Scientist: A methionine stands out at this site, on a target strand where both a strand and a helix of the binder meet it. The target is riboflavin kinase from a Candidatus Bathyarchaeota archaeon.

Target sequence: MAERTEISRAQNNSRTFGFNCRCIVIMKRIQLEGLVFAGEGGGKKFLELPWVKRQITEKLGFTPYPGTLNLKLVGESRKRRKLLGKTPAEKICPAKDYCSGALFKAFIDILECGIVIPDVPDYPNDLLEVISSVNLRKTLLLKDGDKVTITVSL

Starting minibinder: GSSSDIENRVDFEFLANGNVKAIFESRETRTDDDGSTTVIDRRVAVPNEILAAVVADDHAEMRRLWRAYKDAGNDLLADALAAVHEAYRRILQ

Predicted starting complex, target first:
């Protein structure tokens, strides 16, 4: 059950008491650059699991296409990747035999995306696995080696 | 390649009649490969067409507006649309 109703207090007060209310939302984002590469193929089966799809839908607001766009970060983006480890994130709560995973909202241009980071010690620190409601490679006409800029919500 | 830190701020005012106004502000700190940094500040009063589409959760209209802004070279309003949409969803949660 979602426990995120407290931020709407200003909106409720305006409607209830007949006076104006203010709310300021501050959102931090980082832009990262990476090169598209072919992954190992495990993301499709994971994203097809009903409990994964449900949690991604609830937490990121879209039903995932069963596939990931894999990015190998370059340049300064490799250093900036560490910020995701220090940022509170939505979690995929694991079922039997699975680890937890962090979810971040992201964007490639206007396309809503998510980033999934499994909570495993050997996960590469220059890898981003990107999910979306659409096939990103097809929609954006991406090939291995193409450079992509992704904006990640913190 | 370069990387950027972006801080977006949306300041909503919820009016007694149920209407919404907002100001979008953005600070981007860009770090290039040579270690140099550039700071870019932007600000705009959010147009009513953006607020109407976001409040209605009208995704087709939001995509239409975003495309129109990008085709016109108006990155500021394209960014404002995306930021207002995300900020409003956070308020509703």
């Amino acid at each position: 059950m979602a426990e995120r109703t407290e931020i709407s207090r200003a909106q409720n007060n305006s409607r209830t008491f007949g006076f104006n209310c203010r709310c300021i939302v501050i959102m931090k984002r980082i832009q990262l650059e990476g090169l598209v590469f072919a992954g190992e193929g495990g993301g499709k089966k994971f994203l097809e699991l009903p409990w994964v799809k449900r949690q991604i839908t609830e937490k990121l607001g879209f039903t995932p296409y069963p596939g990931t766009l894999n990015l190998k970060l370059v340049g300064e983006s490799r250093k900036r990747r560490k910020l995701l480890g220090k940022t509170p994130a939505e979690k995929i709560c694991p079922a039997k035999d699975y680890c937890s995973g962090a979810l971040f909202k992201a964007f490639i241009d206007i396309l809503e995306c998510g980033i999934v980071i499994p909570d495993v010690p050997d996960y590469p620190n220059d890898l981003l696995e990107v999910i979306s409601s659409v096939n990103l490679r097809k929609t954006l006409l991406l090939k291995d080696g193409d450079k992509v800029t992704i904006t990640v919500s913190l | 390649g370069s990387s950027s830190d972006i801080e977006n701020r949306v300041d909503f005012e919820f009016l007694a009649n149920g209407n919404v106004k907002a100001i979008f502000e953005s600070r981007e700190t860009r770090t290039d490969d040579d270690g140099s940094t550039t700071v870019i500040d932007r600000r705009v009063a959010v147009p009513n067409e953006i607020l109407a589409a976001v409040v209605a959760d009208d995704h087709a209209e939001m995509r239409r507006l975003w495309r129109a802004y990008k085709d016109a070279g108006n990155d500021l309003l394209a960014d404002a649309l995306a930021a207002v949409h995300e900020a409003y969803r956070r308020i509703l949660q």

Colleague: That is the target's M27. The binder's first strand pairs backbone to backbone with target residues C21 to Q31, while its third helix lies against V25 and M27. Every structure and outcome here is a computational prediction, not a measurement. Each variant builds on the incumbent, the best design so far.

Scientist: Does R9L, in the binder's first strand, impair binding?

Colleague: Yes, predicted binding is severely impaired. R9 rests against the target's I24, but with leucine the binder has no reliable placement. Leucine ought to suit a hydrophobic neighbor, so that contact doesn't explain it.

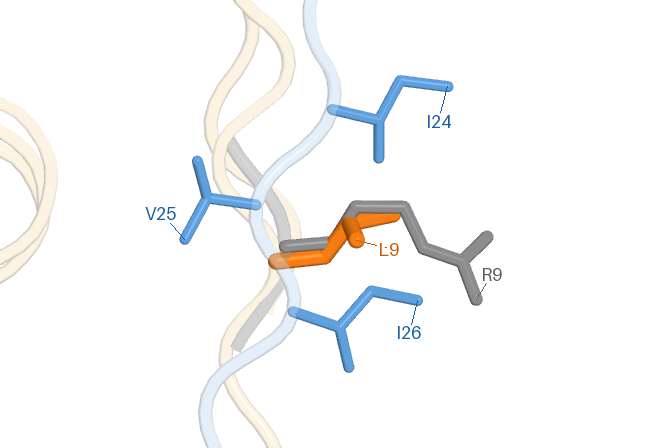
R9L overlaid on the incumbent's pose near target I24, V25 and I26, with the old side chain gray, the new one orange and target residues blue. Only one of the repeated predictions is pictured each time, with dashes for its possible hydrogen bonds; the description keeps to bonds found in a majority of the models.

Scientist: I'd welcome your opinion on whether R89Q, in the third helix, pushes affinity up or down.

Colleague: Up, in the prediction. R89 sits near the target's K105, positive beside positive. Neutral glutamine makes no lasting contact, so the gain plausibly comes from relieving repulsion. The binder's T31 also gains a hydrogen bond to target R80. This becomes the incumbent.

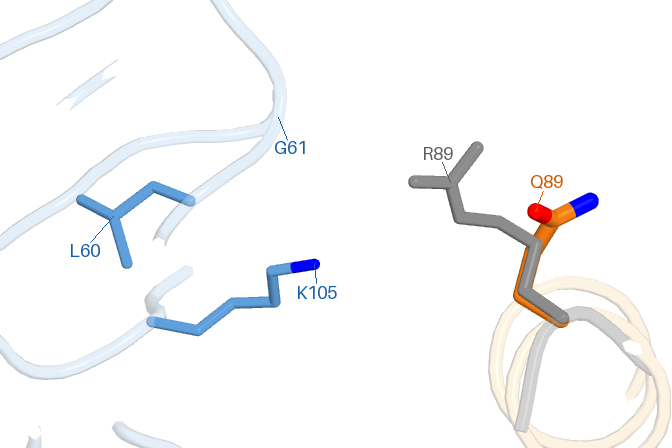
R89Q beside target L60, G61 and K105.

Scientist: Would R9F with F14V, both in the first strand, be expected to raise or lower binding?

Colleague: Lower it sharply, most likely. Besides R9's contact with target I24, the incumbent has F14 against target Q11, its backbone bonded to S14 and C21. The variant finds no convincing pose, and I can't apportion blame between the swaps.

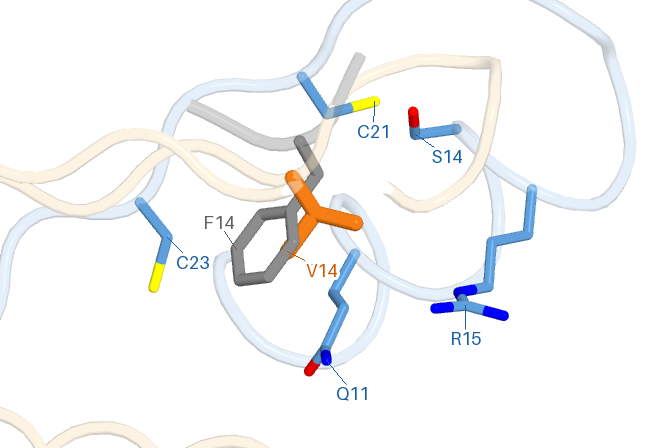
F14V overlaid on the incumbent's pose near target Q11, S14, R15, C21 and C23.

Scientist: Does R9E, with Y88R in the third helix, impair binding?

Colleague: No, predicted binding is left intact. Glutamate keeps the contact with target I24 and removes a positive charge near target R22, for no net gain. Y88 only grazes target Q11, and arginine there finds no regular partner. The incumbent stays.

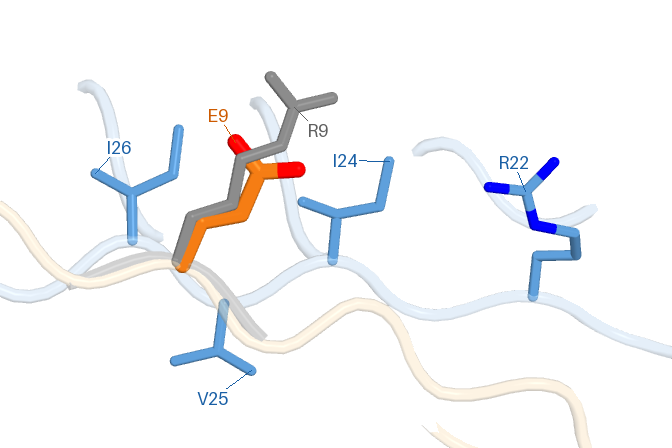
R9E beside target R22, I24, V25 and I26.

Scientist: What's your view of S3A in the first strand with R90M in the third helix: affinity up or down?

Colleague: Up, as modelled. S3 touches target E76, and alanine adds R80. R90 lies on target M27, while methionine also reaches V25 and R4. A flexible, uncharged chain may suit the hydrophobic V25 and M27 better, though neither swap is tested alone. Both carry forward.

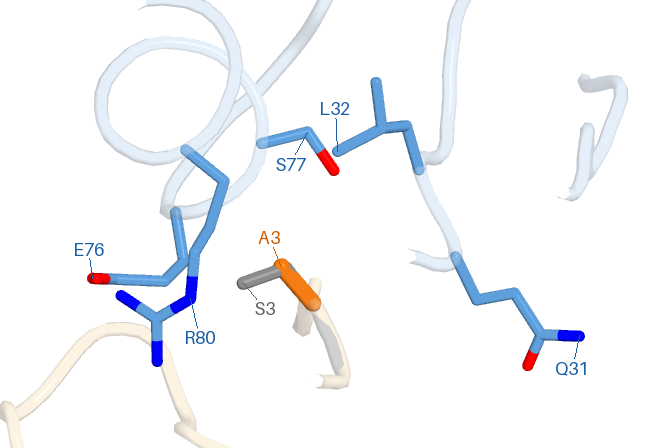
S3A beside target Q31, L32, E76, S77 and R80.

Scientist: Relative to the incumbent, would A3H with N8Y, both in the first strand, raise or lower binding?

Colleague: Lower it greatly, by the prediction. Histidine keeps target R80 but loses E76. Tyrosine retains N8's contacts with target M27 and adds R29. However, the binder's S2 and S4 lose backbone hydrogen bonds to target S77 and Q31, and its I6 leaves R29. Perhaps the added bulk pries that end of the strand loose.

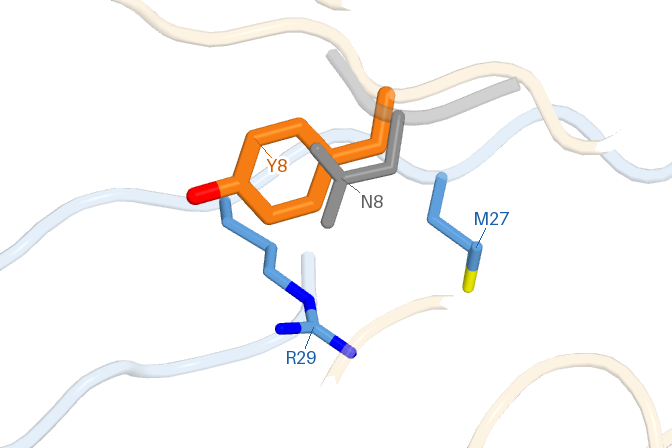
N8Y beside target M27 and R29.

Scientist: Does R9M, with L92Y near the binder's C-terminus, impair binding?

Colleague: No, computed binding holds, and the incumbent stays. Methionine still rests on target I24. L92 hardly reaches target Q11, and tyrosine has no stable contact. Position 9 evidently needs no charge. Perhaps it prefers chains unbranched near the backbone, as in arginine, glutamate and methionine.

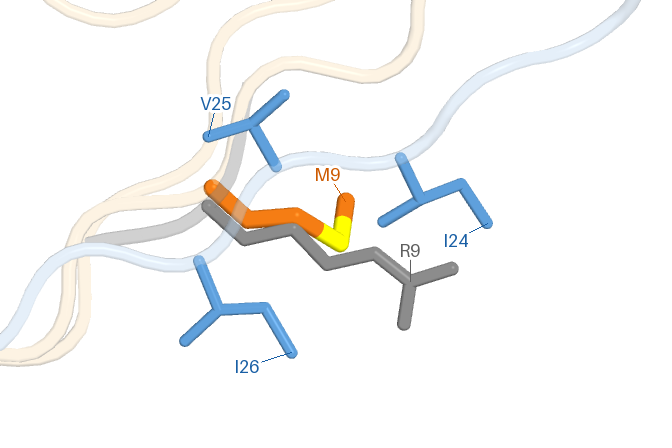
R9M beside target I24, V25 and I26.

Scientist: Which way do E13Y and F14L, in the first strand, push affinity?

Colleague: Neither direction, the model suggests. Tyrosine settles on target R22, which E13 only brushes. Leucine keeps the backbone pairing with target C21 but loses Q11 and S14, and the binder's F12 comes away from target C23 and V25. Gains and losses may cancel. Neither swap is kept.

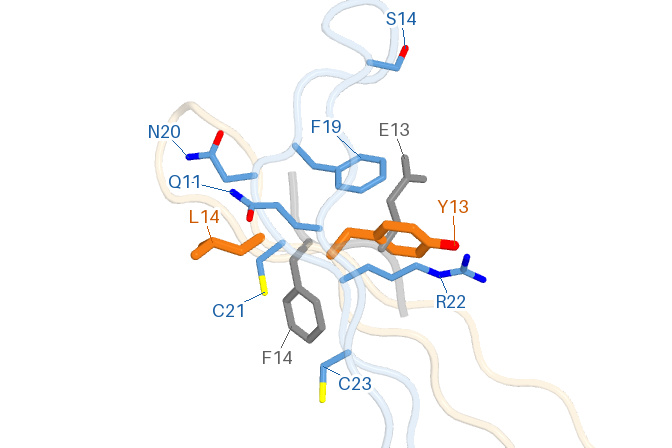
F14L and E13Y beside target Q11, S14 and F19 through C23.

Scientist: Would D11E in the first strand, with A82P in the third helix, be expected to raise or lower binding?

Colleague: Raise it, most likely. Glutamate keeps D11's contact with target I24, though here it loses the salt bridge to R22. A82 has no consistent partner, whereas proline's nonpolar ring meets target I110. The binder's A16 also gains a backbone hydrogen bond to target S14. The new hydrophobic contact may help, but the credit belongs to the pair, and both join the incumbent.

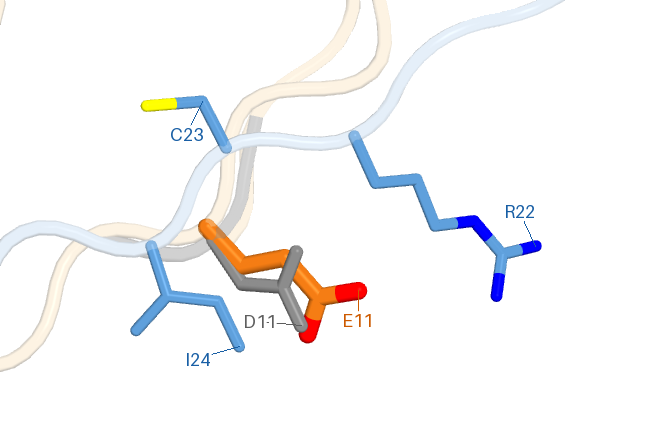
D11E beside target R22, C23 and I24.

Scientist: Does N8D, with D71A in the second helix, impair binding?

Colleague: No, it is predicted to stay level. Aspartate preserves the backbone pairing with target M27 and adds a salt bridge to R29. Position 71 has no firm contact either way. An exposed salt bridge can cost as much in lost hydration as it returns, which may apply here. The incumbent stands.

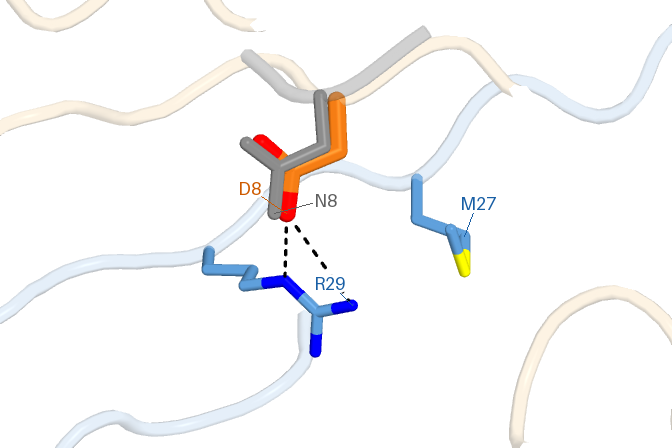
N8D beside target M27 and R29.

Scientist: I'd welcome your opinion on S2V with E11F, both in the first strand. Up or down?

Colleague: Neither, it seems from the prediction. Valine keeps the backbone hydrogen bond to target S77 and adds another to E33. Phenylalanine lies on target I24, as glutamate does. Meanwhile the binder's A3, R9 and F14 lose contacts with target R80, I24 and S14, respectively. It looks like an even trade, and neither swap stays.

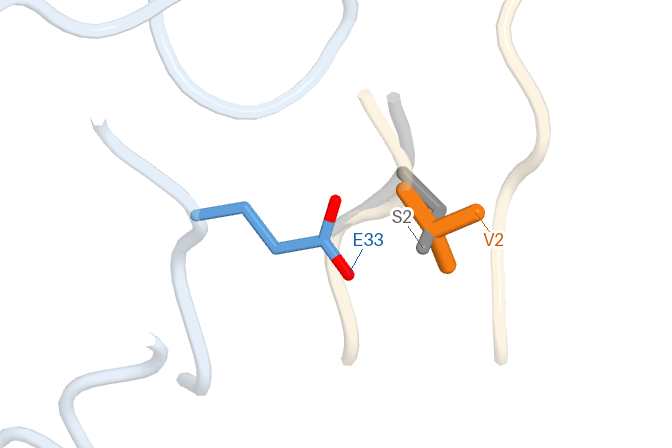
S2V beside target E33.

Scientist: Against the incumbent, would H85F with E86A, in the third helix, raise or lower binding?

Colleague: Raise it, the model says. H85 just skims target E112, while phenylalanine presses on both E112 and F107. Alanine gives up E86's contact with target M27 and its salt bridge to R29, and touches F107 instead. The binder's P82 reaches F107 too, and its N8 hydrogen bonds to R29. Covering that aromatic ring with nonpolar side chains plausibly outweighs the lost bridge. The pair carries forward.

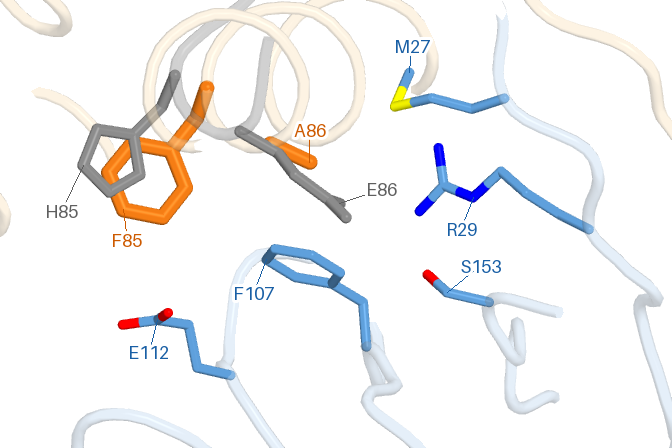
E86A and H85F beside target M27, R29, F107, E112 and S153.

Scientist: Does E11K with Y88F impair binding?

Colleague: No, modelled binding is about the same. In this incumbent, E11 does form a salt bridge with target R22. Lysine loses it but still lies on I24, suggesting the bridge is dispensable. Phenylalanine at 88 loses only tyrosine's faint touch on target Q11. Neither is adopted.

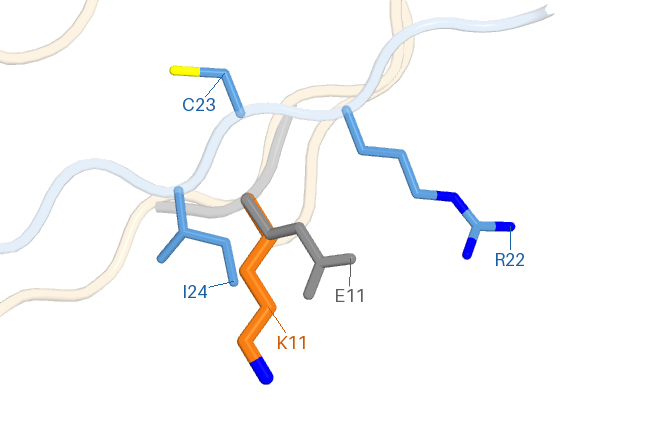
E11K beside target R22, C23 and I24.

Scientist: And does I91M, in the third helix, push affinity up or down?

Colleague: Neither direction, as computed. Isoleucine contacts target C23 and V25, methionine just C23. Both are hydrophobic, which may be enough here. The incumbent keeps isoleucine.

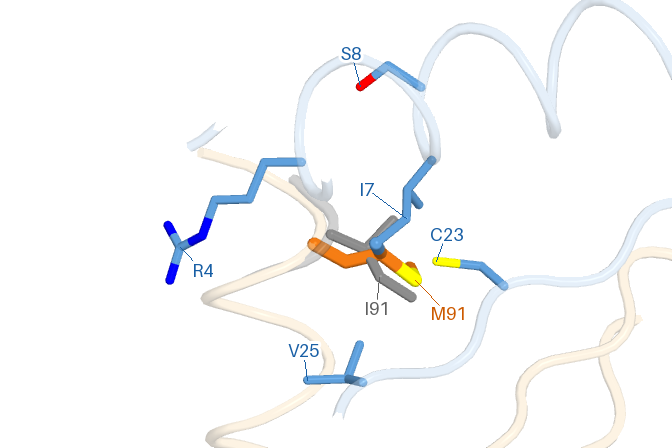
I91M beside target R4, I7, S8, C23 and V25.

Scientist: Would F14M with L15I, at the end of the first strand, be expected to raise or lower binding?

Colleague: Neither; it would likely be unchanged. Methionine keeps the backbone pairing with target C21 and leans on that residue, but loses Q11 and S14. Isoleucine loses L15's backbone bond to target S14 and scarcely reaches N20, while the binder's A16 leaves target G18 and F19. This end seems forgiving while the pairing holds. The incumbent stays.

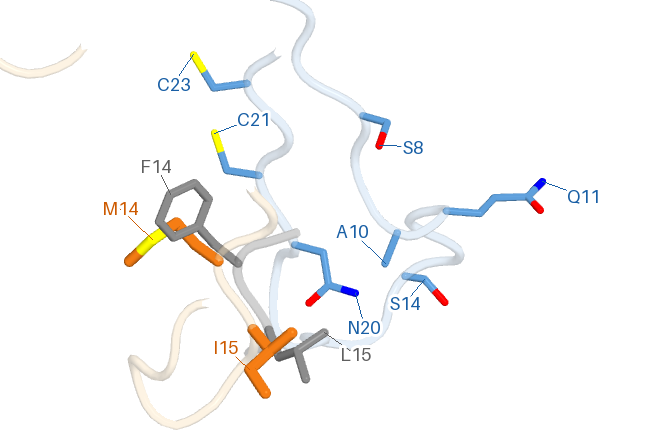
F14M and L15I beside target S8, A10, Q11, S14, N20, C21 and C23.

Scientist: Which design comes out best overall?

Colleague: The one carrying S3A, D11E, A82P, H85F, E86A, R89Q and R90M. Its predicted binding is far better than the starting design's, with a confidently modelled interface.

Final sequence: GSASDIENRVEFEFLANGNVKAIFESRETRTDDDGSTTVIDRRVAVPNEILAAVVADDHAEMRRLWRAYKDAGNDLLADALPAVFAAYQMILQ

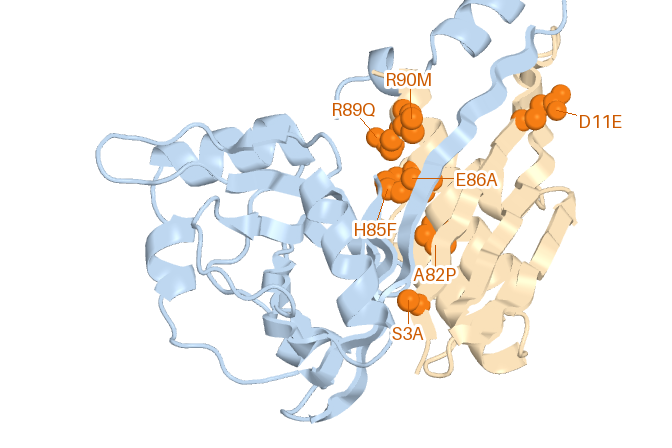
The whole final complex, with the target pale blue, the binder pale orange and side chains that differ from the start as orange spheres.

Scientist: So what does this target want from a binder?

Colleague: The predictions favor an unbroken strand pairing, with binder positions 4, 6, 8, 10, 12 and 14 bonding to the target backbone from Q31 to C21. They also favor a nonpolar helix face: P82, F85 and A86 around target F107, and A87, M90 and I91 over target C23, V25 and M27. Position 89 does better neutral than positive beside target K105, and small side chains seem safest at 3 and 8. Position 11 accepts varied side chains against target I24, and 14 accepts phenylalanine, leucine or methionine.

They disfavor leucine at 9, R9F combined with F14V, and the bulky pairing of A3H with N8Y. Adding a salt bridge to target R29 brings no predicted benefit, whereas the gains mostly accompany wider nonpolar contact from the helix.